Nanobody against BTNL8 isoform 2: working through the replacements at the interface

The target is BTNL8 isoform 2 from Pongo abelii, possibly one domain of it: MAFMLILVLSFYKLASGQWQVTGPGKFVQASVGEDAVFSCSLFPETSAEAMEVRFFRNQLHAVVHLYRDGEDWESKQMPQYRGRTELVKDSIAGGHVSLRLKNITPSDIGLYGCWFSSQIYDEEATWELRVAGQENPGGIGLEKKARPGRIERRPETCSGGDSGSRDSSPAALCF

The starting binder is a nanobody, numbered here straight along its chain: EVQLVESGGGLVQAGGSLRLSCVASGIDISRNFMAWYRQPPGNERDWVATISVRNTVYADSVKGRFTVSRDNAKNTLYLQMNSLEPEDTATYYCWDENNNIWGQGTLVTVSS

Backbone model:
């Protein structure tokens, strides 16, 4: 019974230009100093090349990695992730992306998600990153207080002295 | 000229309500990631709320009291603020993440 309902809903989503996001599961395990890989995909397969793809910490405003307008936007990342992320886009035309988060530390423990947006539809998936040899108490980690917005409350002038720079994301540290 | 202009701030008693507006000129904000930030007196700017095409997310301190919305026909972002507390006293700024443009801000003062 549930299988037939899932098939019908999948066909309806395909016909209406909607899709589901599949994340890497409930948990991703990594070791300190290693990389973590977050694989996200669309079902039914739908190209994500023209979509916005946002990997986030806890909530959508807290950017881990931003793909928008066919580009990766480092200036929009929270500072602790700048230089530490690589979006693997080889299969993005089929709706598959993977984010490599490099050089894991205990401060990276917590809730993550991937969010995909077309002009008319959006959907997301979330998971917990756990670090081997550390306590990983049910998503409470270092991110209980979603405070990255403190740094992003002001107009930024870091990049080229222009307050309109690309570094004014919630994670910007150019205050 | 490209700008965001906030309005609707003022003095209100605790428990009261205000609706802030942010009118965009020279850019189309209808599909952008838009946000409200606030700067309490003598403090840094804090994130309040974000709106995308279909999603809204809120800081814990304002959940259930504030609502962000957008009127695409008027190219305007709104912040409905209910059950205001003295701690909500701040200058409120709207922000277009896509274009990295800030408004000049509108002052909200909540008296006890």
């Amino acid at each position: 019974m549930a299988f037939m309902l899932i098939l019908v809903l999948s066909f309806y989503k395909l016909a209406s230009g909607q899709w589901q996001v599949t994340g890497p599961g409930k948990f991703v395990q990594a070791s300190v100093g290693e990389d973590a890989v977050f694989s996200c995909s669309l079902f039914p397969e739908t190209s994500a090349e023209a979509m916005e793809v946002r990997f986030f910490r806890n909530q959508l405003h807290a950017v881990v990695h931003l793909y928008r307008d066919g580009e990766d936007w480092e200036s929009k990342q929270m500072p602790q992730y700048r230089g530490r992320t690589e979006l693997v886009k080889d299969s993005i035309a089929g709706g598959h992306v993977s984010l490599r988060l490099k050089n894991i530390t205990p401060s990276d423990i917590g809730l993550y998600g991937c969010w995909f947006s077309s002009q008319i539809y959006d959907e997301e998936a979330t998971w917990e990153l756990r670090v081997a040899g550390q306590e990983n108490p049910g998503g409470i980690g270092l991110e209980k207080k979603a405070r990255p917005g403190r740094i992003e409350r002001r107009p930024e002038t870091c990049s080229g002295g222009d307050s309109g720079s690309r570094d004014s994301s919630p994670a910007a540290l150019c205050f | 000229e490209v700008q965001l202009v906030e309005s609707g701030g003022g003095l209100v008693q605790a428990g009261g309500s205000l609706r802030l507006s942010c009118v965009a000129s020279g850019i189309d904000i209808s599909r952008n990631f838009m946000a409200w930030y606030r700067q309490p007196p003598g403090n840094e700017r804090d994130w309040v709320a974000t709106i995308s095409v279909r999603n809204t997310v809120y800081a814990d301190s304002v959940k259930g009291r504030f609502t962000v919305s957008r009127d695409n026909a008027k190219n305007t972002l709104y912040l409905q603020m209910n059950s205001l507390e003295p701690e909500d006293t701040a200058t409120y700024y709207c922000w277009d993440e896509n274009n990295n443009i800030w408004g000049q801000g509108t002052l909200v003062t909540v008296s006890s």

Every structure and every effect on binding described below is computed from models, and none of it has been tested at the bench.

The first variant is F33E. Provided F33E is present, the binder's hold on the target is predicted to loosen, by a large margin, so the starting design remains the running best. F33 sits in CDR1 and packs against the target's E52, R54 and W115. With E33 the model finds no placement it trusts, so there are no new contacts to read. A likely reason is that glutamate gives up the aromatic surface facing W115 and puts a negative charge near the target's own acid, E52.

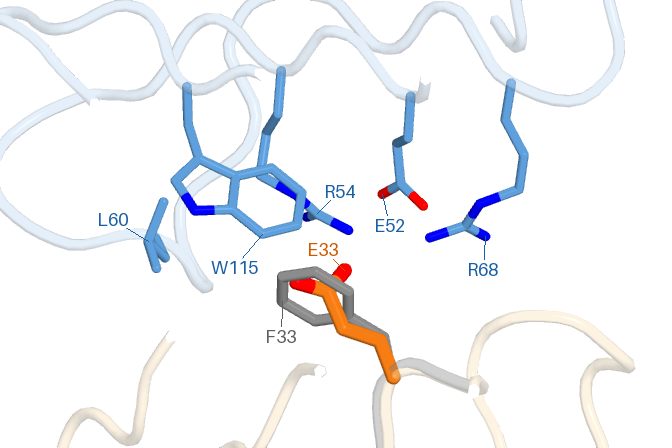
Close-up of F33E laid onto the earlier design's pose, with the old side chain gray, the new one orange and target residues including E52, R54 and W115 blue. Dashes in these pictures mark polar contacts in a single prediction; the text goes by what most predictions agree on, which may be fewer bonds.

The next variant carries N55K and N98K. Of the two, the running best and the N55K, N98K variant, the better predicted binder of the target is the running best, by a wide gap, and it stays in place. N55, in CDR2, packs on the target's L60 and hydrogen-bonds to W115; N98, in CDR3, only grazes R68. Neither lysine can be assigned contacts, because the modelled complex loses its definition. K98 would bring positive charge towards the positive R68, which may hurt, but the pair doesn't show how much each replacement contributes.

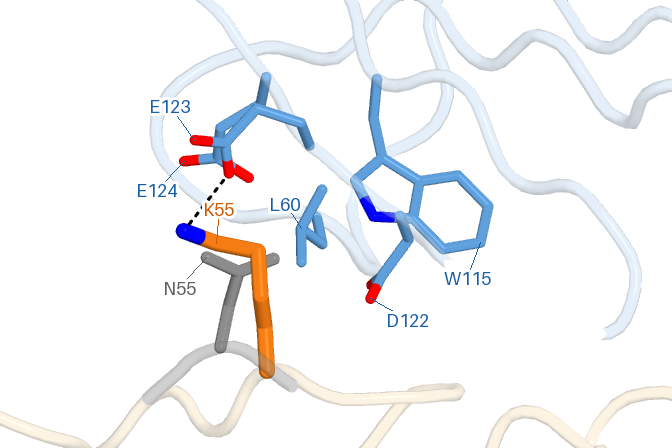
Close-up of N55K, with the target's L60, W115, D122, E123 and E124.

Y58L and W95S come together next. In the presence of Y58L and W95S, binding to the target appears greatly diminished in the predictions, and the running best is unchanged. Y58, in CDR2, gives a hydrogen bond from its backbone to the target's Q59, while W95, in CDR3, has only a marginal touch on S169. After the replacements the binder has no dependable position on the target. The old contacts don't really explain a drop this large: a backbone hydrogen bond doesn't depend directly on the side chain, and W95 had little contact to lose.

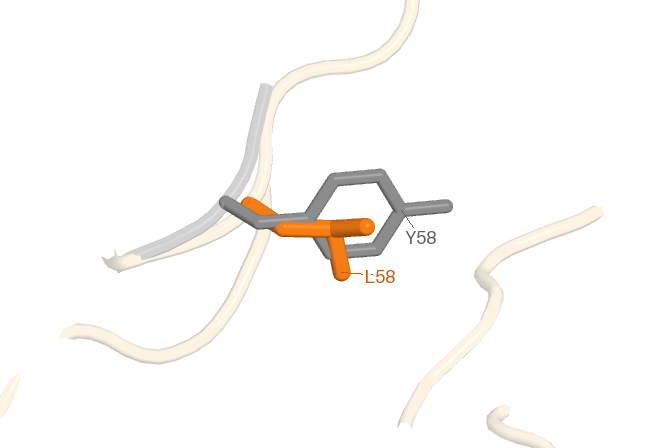
Close-up of Y58L laid onto the earlier design's pose, where no target residue is close enough to be drawn.

Now E97L with N98Q, both in CDR3. With E97L and N98Q in place, predicted binding falls a long way, and the running best carries on as before. E97 is a busy residue: it forms salt bridges with the target's R54 and R68, packs on K76 and hydrogen-bonds to K76 through its backbone, all despite sitting near the like-charged E52. N98 does little beyond brushing R68. The variant has no reliable modelled interface. Leucine can't form salt bridges, so losing the acid is a plausible cause, though N98Q was changed at the same time.

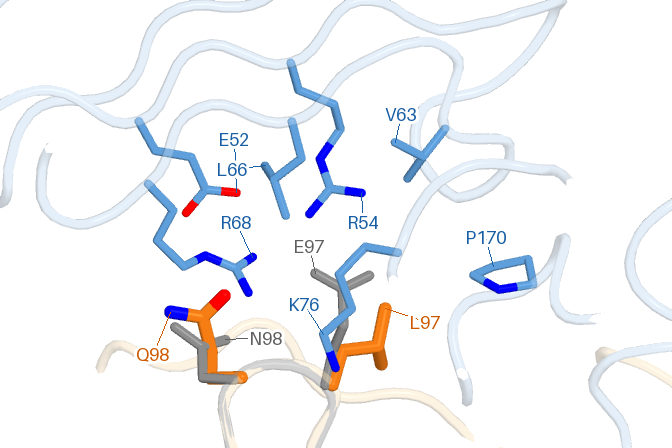
Close-up of E97L and N98Q laid onto the earlier design's pose, with target residues including E52, R54, R68 and K76.

S52W is a single replacement in CDR2. Variant S52W on the binder; predicted affinity is much decreased relative to the running best, which therefore stays. S52 is a small side chain resting against the target's W115. Tryptophan is far larger, and with it the model can't settle on how the two proteins meet. The probable reason is size: a contact that accommodates serine may have no room for a bulky ring system.

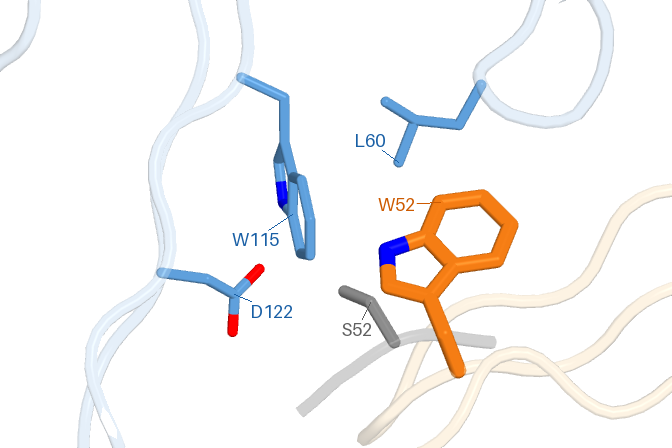
Close-up of S52W, with the target's L60, W115 and D122.

N98R tests CDR3 position 98 by itself. Note on N98R: predicted binding goes down, and steeply, so the running best isn't replaced. N98 makes only slight contact with the target's R68, which makes the position look tolerant. Yet with R98 no trustworthy docked arrangement comes out. Arginine would place a second positive charge beside R68, and that repulsion is the simplest inference. A residue with few contacts can still be a poor place for the wrong charge.

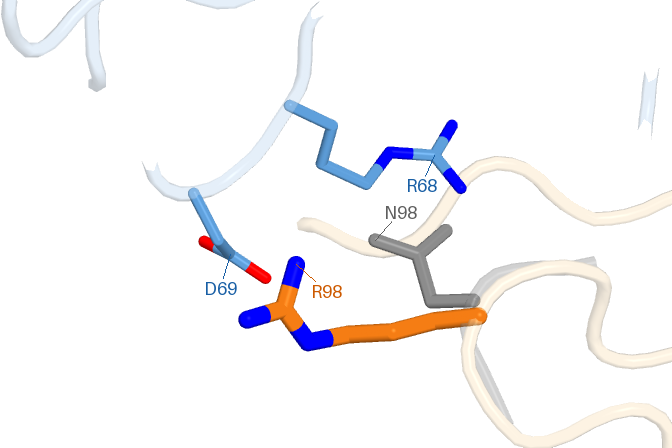
Close-up of N98R laid onto the earlier design's pose, with the target's R68 and D69.

R54Y and V57I are both in CDR2. Provided R54Y and V57I are present, the binder's hold on the target is expected to loosen greatly; the running best is kept. The binder's R54 packs on the target's Y121 and D122, forms a salt bridge with D122, and its side chain also hydrogen-bonds to that residue's backbone. V57 lies only lightly against L60 and H61. The variant yields no clear interface. Tyrosine carries no positive charge to pair with D122, which may be the main problem, but V57I can't be ruled out as a contributor.

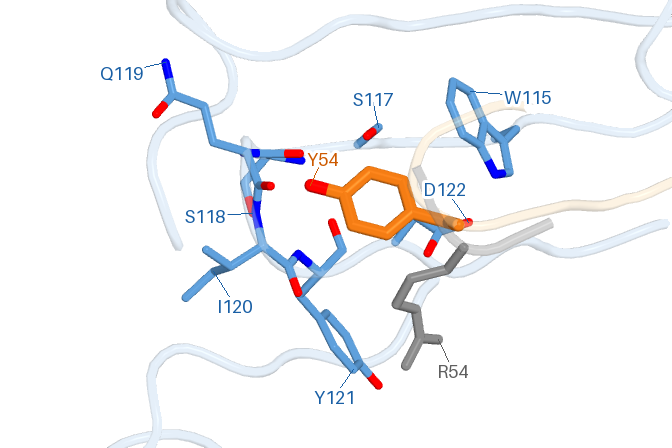
Close-up of R54Y laid onto the earlier design's pose, with target residues including Q119, I120, Y121 and D122.

Next come F33Y in CDR1 and N100R in CDR3. Of the two, the running best and the F33Y, N100R variant, the better binder of the target is predicted to be the running best, again by a large margin, so nothing is carried forward. F33 packs on the target's E52, R54 and W115; N100 sits at the edge of K76, D167 and S168. The model gives no firm pose for the pair. R100 would set positive charge near the positive K76, a reasonable suspect, while Y33 keeps the ring but adds a polar hydroxyl. This variant can't separate them.

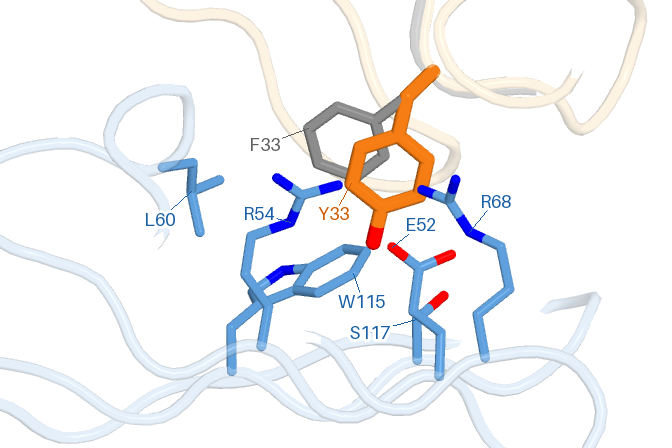
Close-up of F33Y laid onto the earlier design's pose, with target residues including E52, R54, L60 and W115.

N55K returns, this time with N100Q. In the presence of N55K and N100Q, binding to the target appears strongly diminished by the model's estimate, and the running best holds its place. N55 packs on the target's L60 and hydrogen-bonds to W115, and N100 is still a peripheral neighbor of K76, D167 and S168. Once more the predicted complex is too uncertain to yield contacts. N55K has now appeared in two such pairs, and a charged lysine may suit the L60 and W115 surroundings poorly, but it hasn't been tried alone.

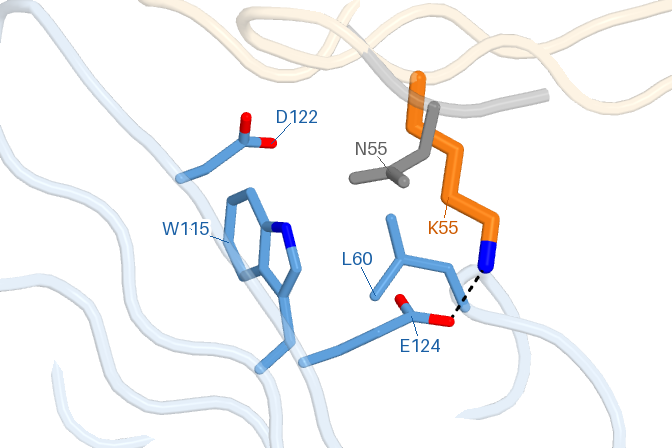
Close-up of N55K, with the target's L60, W115, D122 and E124.

E97D shortens the CDR3 acid by one carbon and keeps its charge. With E97D in place, predicted binding rises by a large amount, and this variant becomes the running best. D97 keeps the salt bridges to the target's R54 and R68 and adds one to K76; its backbone now hydrogen-bonds to both R68 and K76. E52 is still an unfavorable like-charged neighbor. The whole pose shifts: Y37 now packs on P170, E44 on T157, and S52 hydrogen-bonds to D122, while N55 loses L60 and W115 and Y58 loses its backbone bond to Q59. The shorter acid seems to fit this basic cluster better.

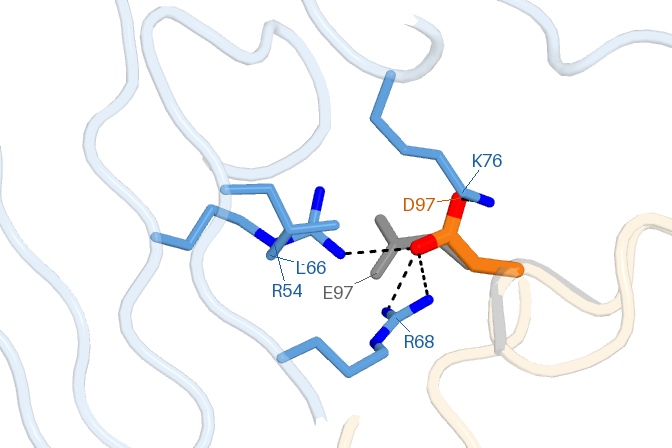
Close-up of E97D, with the old binder laid onto the new pose and the target's R54, L66, R68 and K76.

From that new pose, R31L and F33Y are tried together in CDR1. Variant R31L, F33Y on the binder; predicted affinity is far decreased relative to the running best, which stays the E97D design. Here R31 packs on the target's Q119, and F33 packs on R54, L60 and W115. With both replaced, the modelled binding mode is no longer convincing. Leucine removes a charged, polar group beside polar Q119, and tyrosine puts a hydroxyl into a contact made by a plain aromatic ring. Either could matter, and the pair leaves the question open.

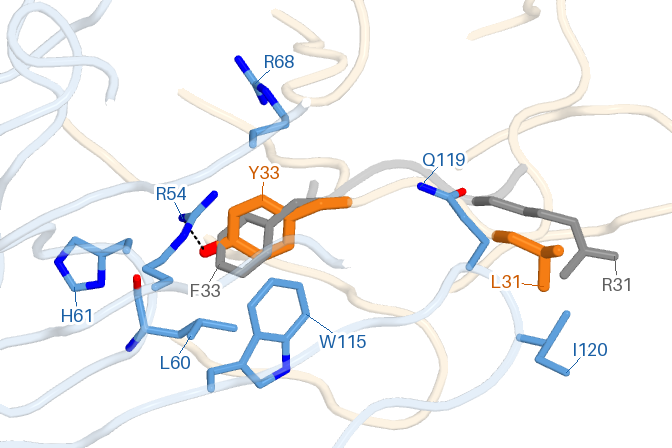
Close-up of R31L and F33Y, with target residues including R54, L60, W115 and Q119.

R54K and Y58R change two CDR2 positions. Note on R54K with Y58R: predicted binding goes down, clearly though less drastically than in the earlier losses, and the running best is retained. R54 had been packing on and hydrogen-bonding to the target's Y121, bonding to the backbone of D122 and forming salt bridges with D122 and E123. K54 keeps only a hydrogen bond from its own backbone to D122. R58 has no lasting contact, where Y58 had just a light one with Q59, and W95 no longer packs on S168. Lysine keeps the positive charge, so charge alone doesn't appear to replace what arginine does here.

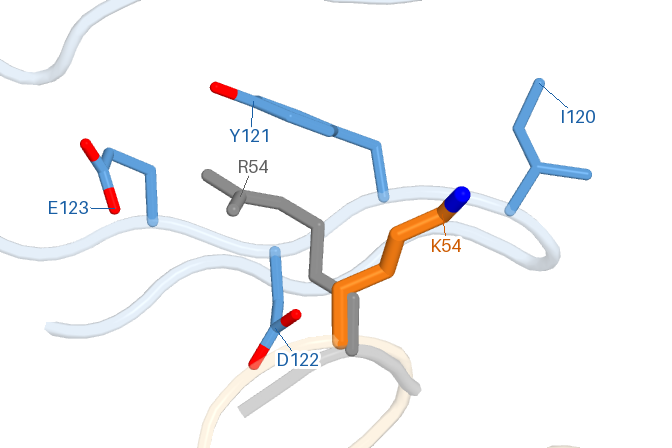
Close-up of R54K, with the target's I120, Y121, D122 and E123.

V57Q in CDR2 is paired with N100D in CDR3. Provided V57Q and N100D are present, the binder's hold on the target is predicted to tighten, by a clear margin, and both replacements are carried forward. V57 had only a faint contact with the target's Q59; Q57 packs on Q59 and L60, and its side chain hydrogen-bonds to the backbone of L60. N100 had a hydrogen bond to K76, which D100 turns into a salt bridge. The pose moves and E44 loses T157. Polar reach at 57 and opposite charge at 100 both make sense, but the gain belongs to the pair.

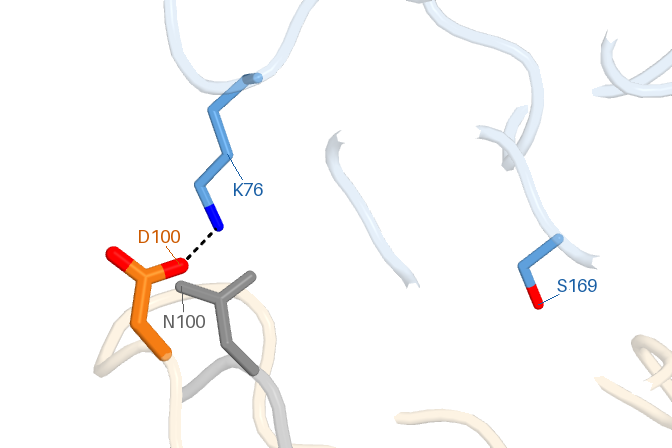
Close-up of N100D, with the target's K76 and S169.

N98D and D100N shift the acid within CDR3. Of the two, the running best and the N98D, D100N variant, the better predicted binder of the target is neither, so the running best isn't updated. N98 lightly touches the target's E52 and R68; D98 sits near E52 with the same charge. At 100, the salt bridge to K76 goes back to a hydrogen bond. The pose also shifts: E44 packs on S159 and the backbone of V53 bonds to D122, while R54 loses its salt bridge with D122. These gains and losses may roughly cancel.

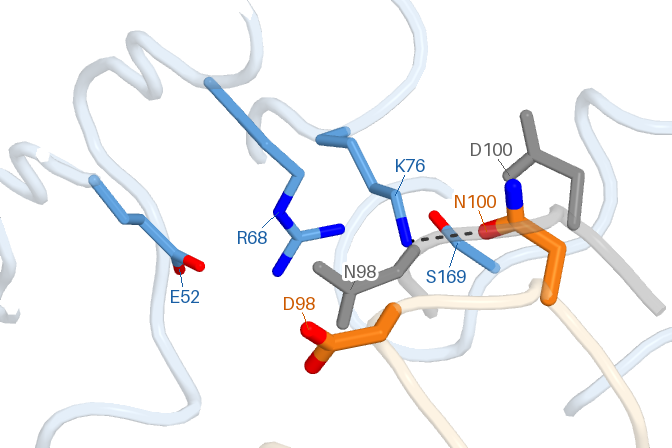
Close-up of N98D and D100N, with the target's E52, R68, K76 and S169.

V53I and N55I add two isoleucines to CDR2. In the presence of V53I and N55I, binding to the target appears enhanced in the predictions, by a clear margin, and this variant becomes the running best. V53 packed on the target's Q119 and I120; I53 packs on I120 and Y121. N55 had only a loose touch on D122 and E124, and I55 packs on both. The pose shifts, D100 gains a backbone hydrogen bond to S168, and R54 gives up its salt bridge with D122. The extra nonpolar bulk probably improves packing, though the two positions aren't separated.

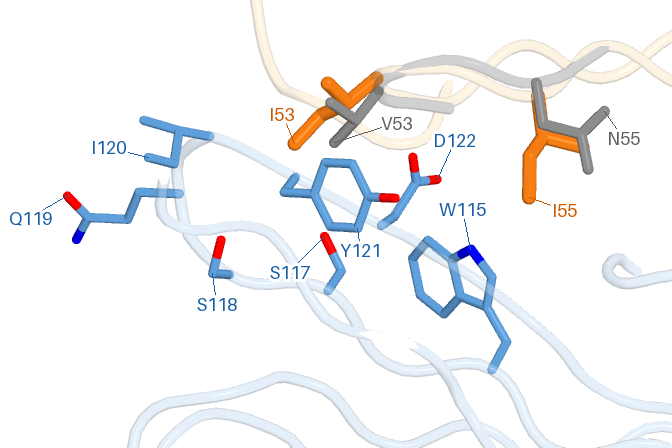
Close-up of V53I and N55I, with the old binder laid onto the new pose and target residues including I120, Y121 and D122.

D100E lengthens the CDR3 acid by one carbon. With D100E in place, predicted binding stays level, and the running best is kept. E100 still forms the salt bridge with the target's K76 but loses the backbone hydrogen bond to S168. The pose shifts, and packing of Y37 on P170 and of W95 on S168 and S169 disappears. On contacts alone one might expect a decline, and the contacts don't explain why none is predicted.

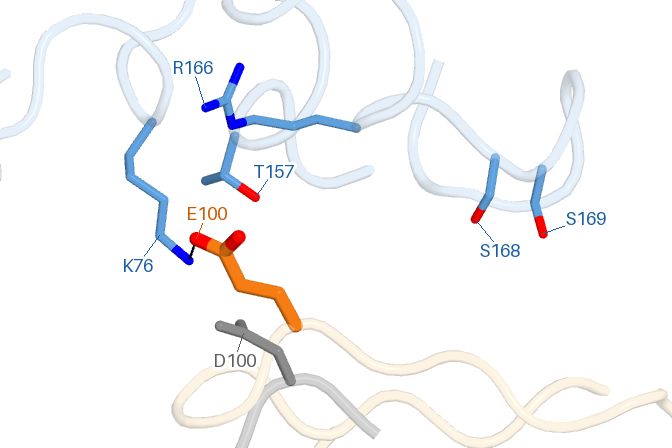
Close-up of D100E, with target residues including K76, R166, S168 and S169.

A59I adds bulk at the end of CDR2. Variant A59I on the binder; predicted affinity is matched to the running best, which stays as it is. Neither A59 nor I59 has a lasting contact with the target, and although the pose shifts, this residue gains no direct role. That fits the level result.

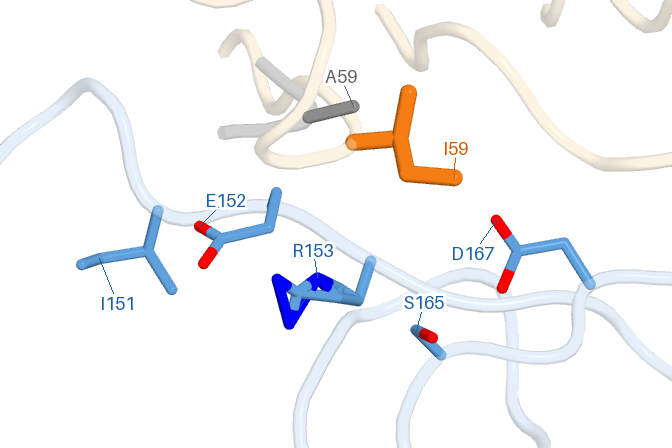
Close-up of A59I, with target residues including I151, E152, R153 and D167.

The best design overall is therefore the V53I, N55I variant, which also carries E97D, V57Q and N100D, and is predicted to bind far better than the start: EVQLVESGGGLVQAGGSLRLSCVASGIDISRNFMAWYRQPPGNERDWVATISIRITQYADSVKGRFTVSRDNAKNTLYLQMNSLEPEDTATYYCWDDNNDIWGQGTLVTVSS

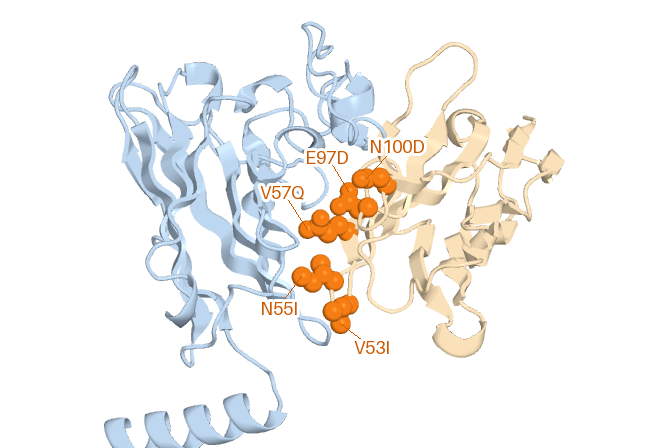
The whole final complex, with the target pale blue, the binder pale orange and the side chains that differ from the start shown as orange spheres.

What the predictions favor against this target is an acid at 97, with the shorter aspartate preferred to glutamate, facing the target's R54, R68 and K76. They also favor arginine at 54, near Y121, D122 and E123; both variants that replaced it lost ground, each alongside a second change. F33 is best left as a plain aromatic: glutamate alone is predicted to be very costly, and tyrosine appeared only in losing pairs. Position 52 wants something small, since tryptophan fares badly. Isoleucines at 53 and 55 and glutamine at 57 look useful, though each arrived with a partner. At 100, aspartate and glutamate come out level, and asparagine paired with N98D does too, so the salt bridge to K76 is sensible but not proven essential. Avoid added positive charge in CDR3 near R68 and K76; N98R alone makes that case at 98, while N100R was tested only in a pair. Position 59 seems free to vary, at least as far as isoleucine.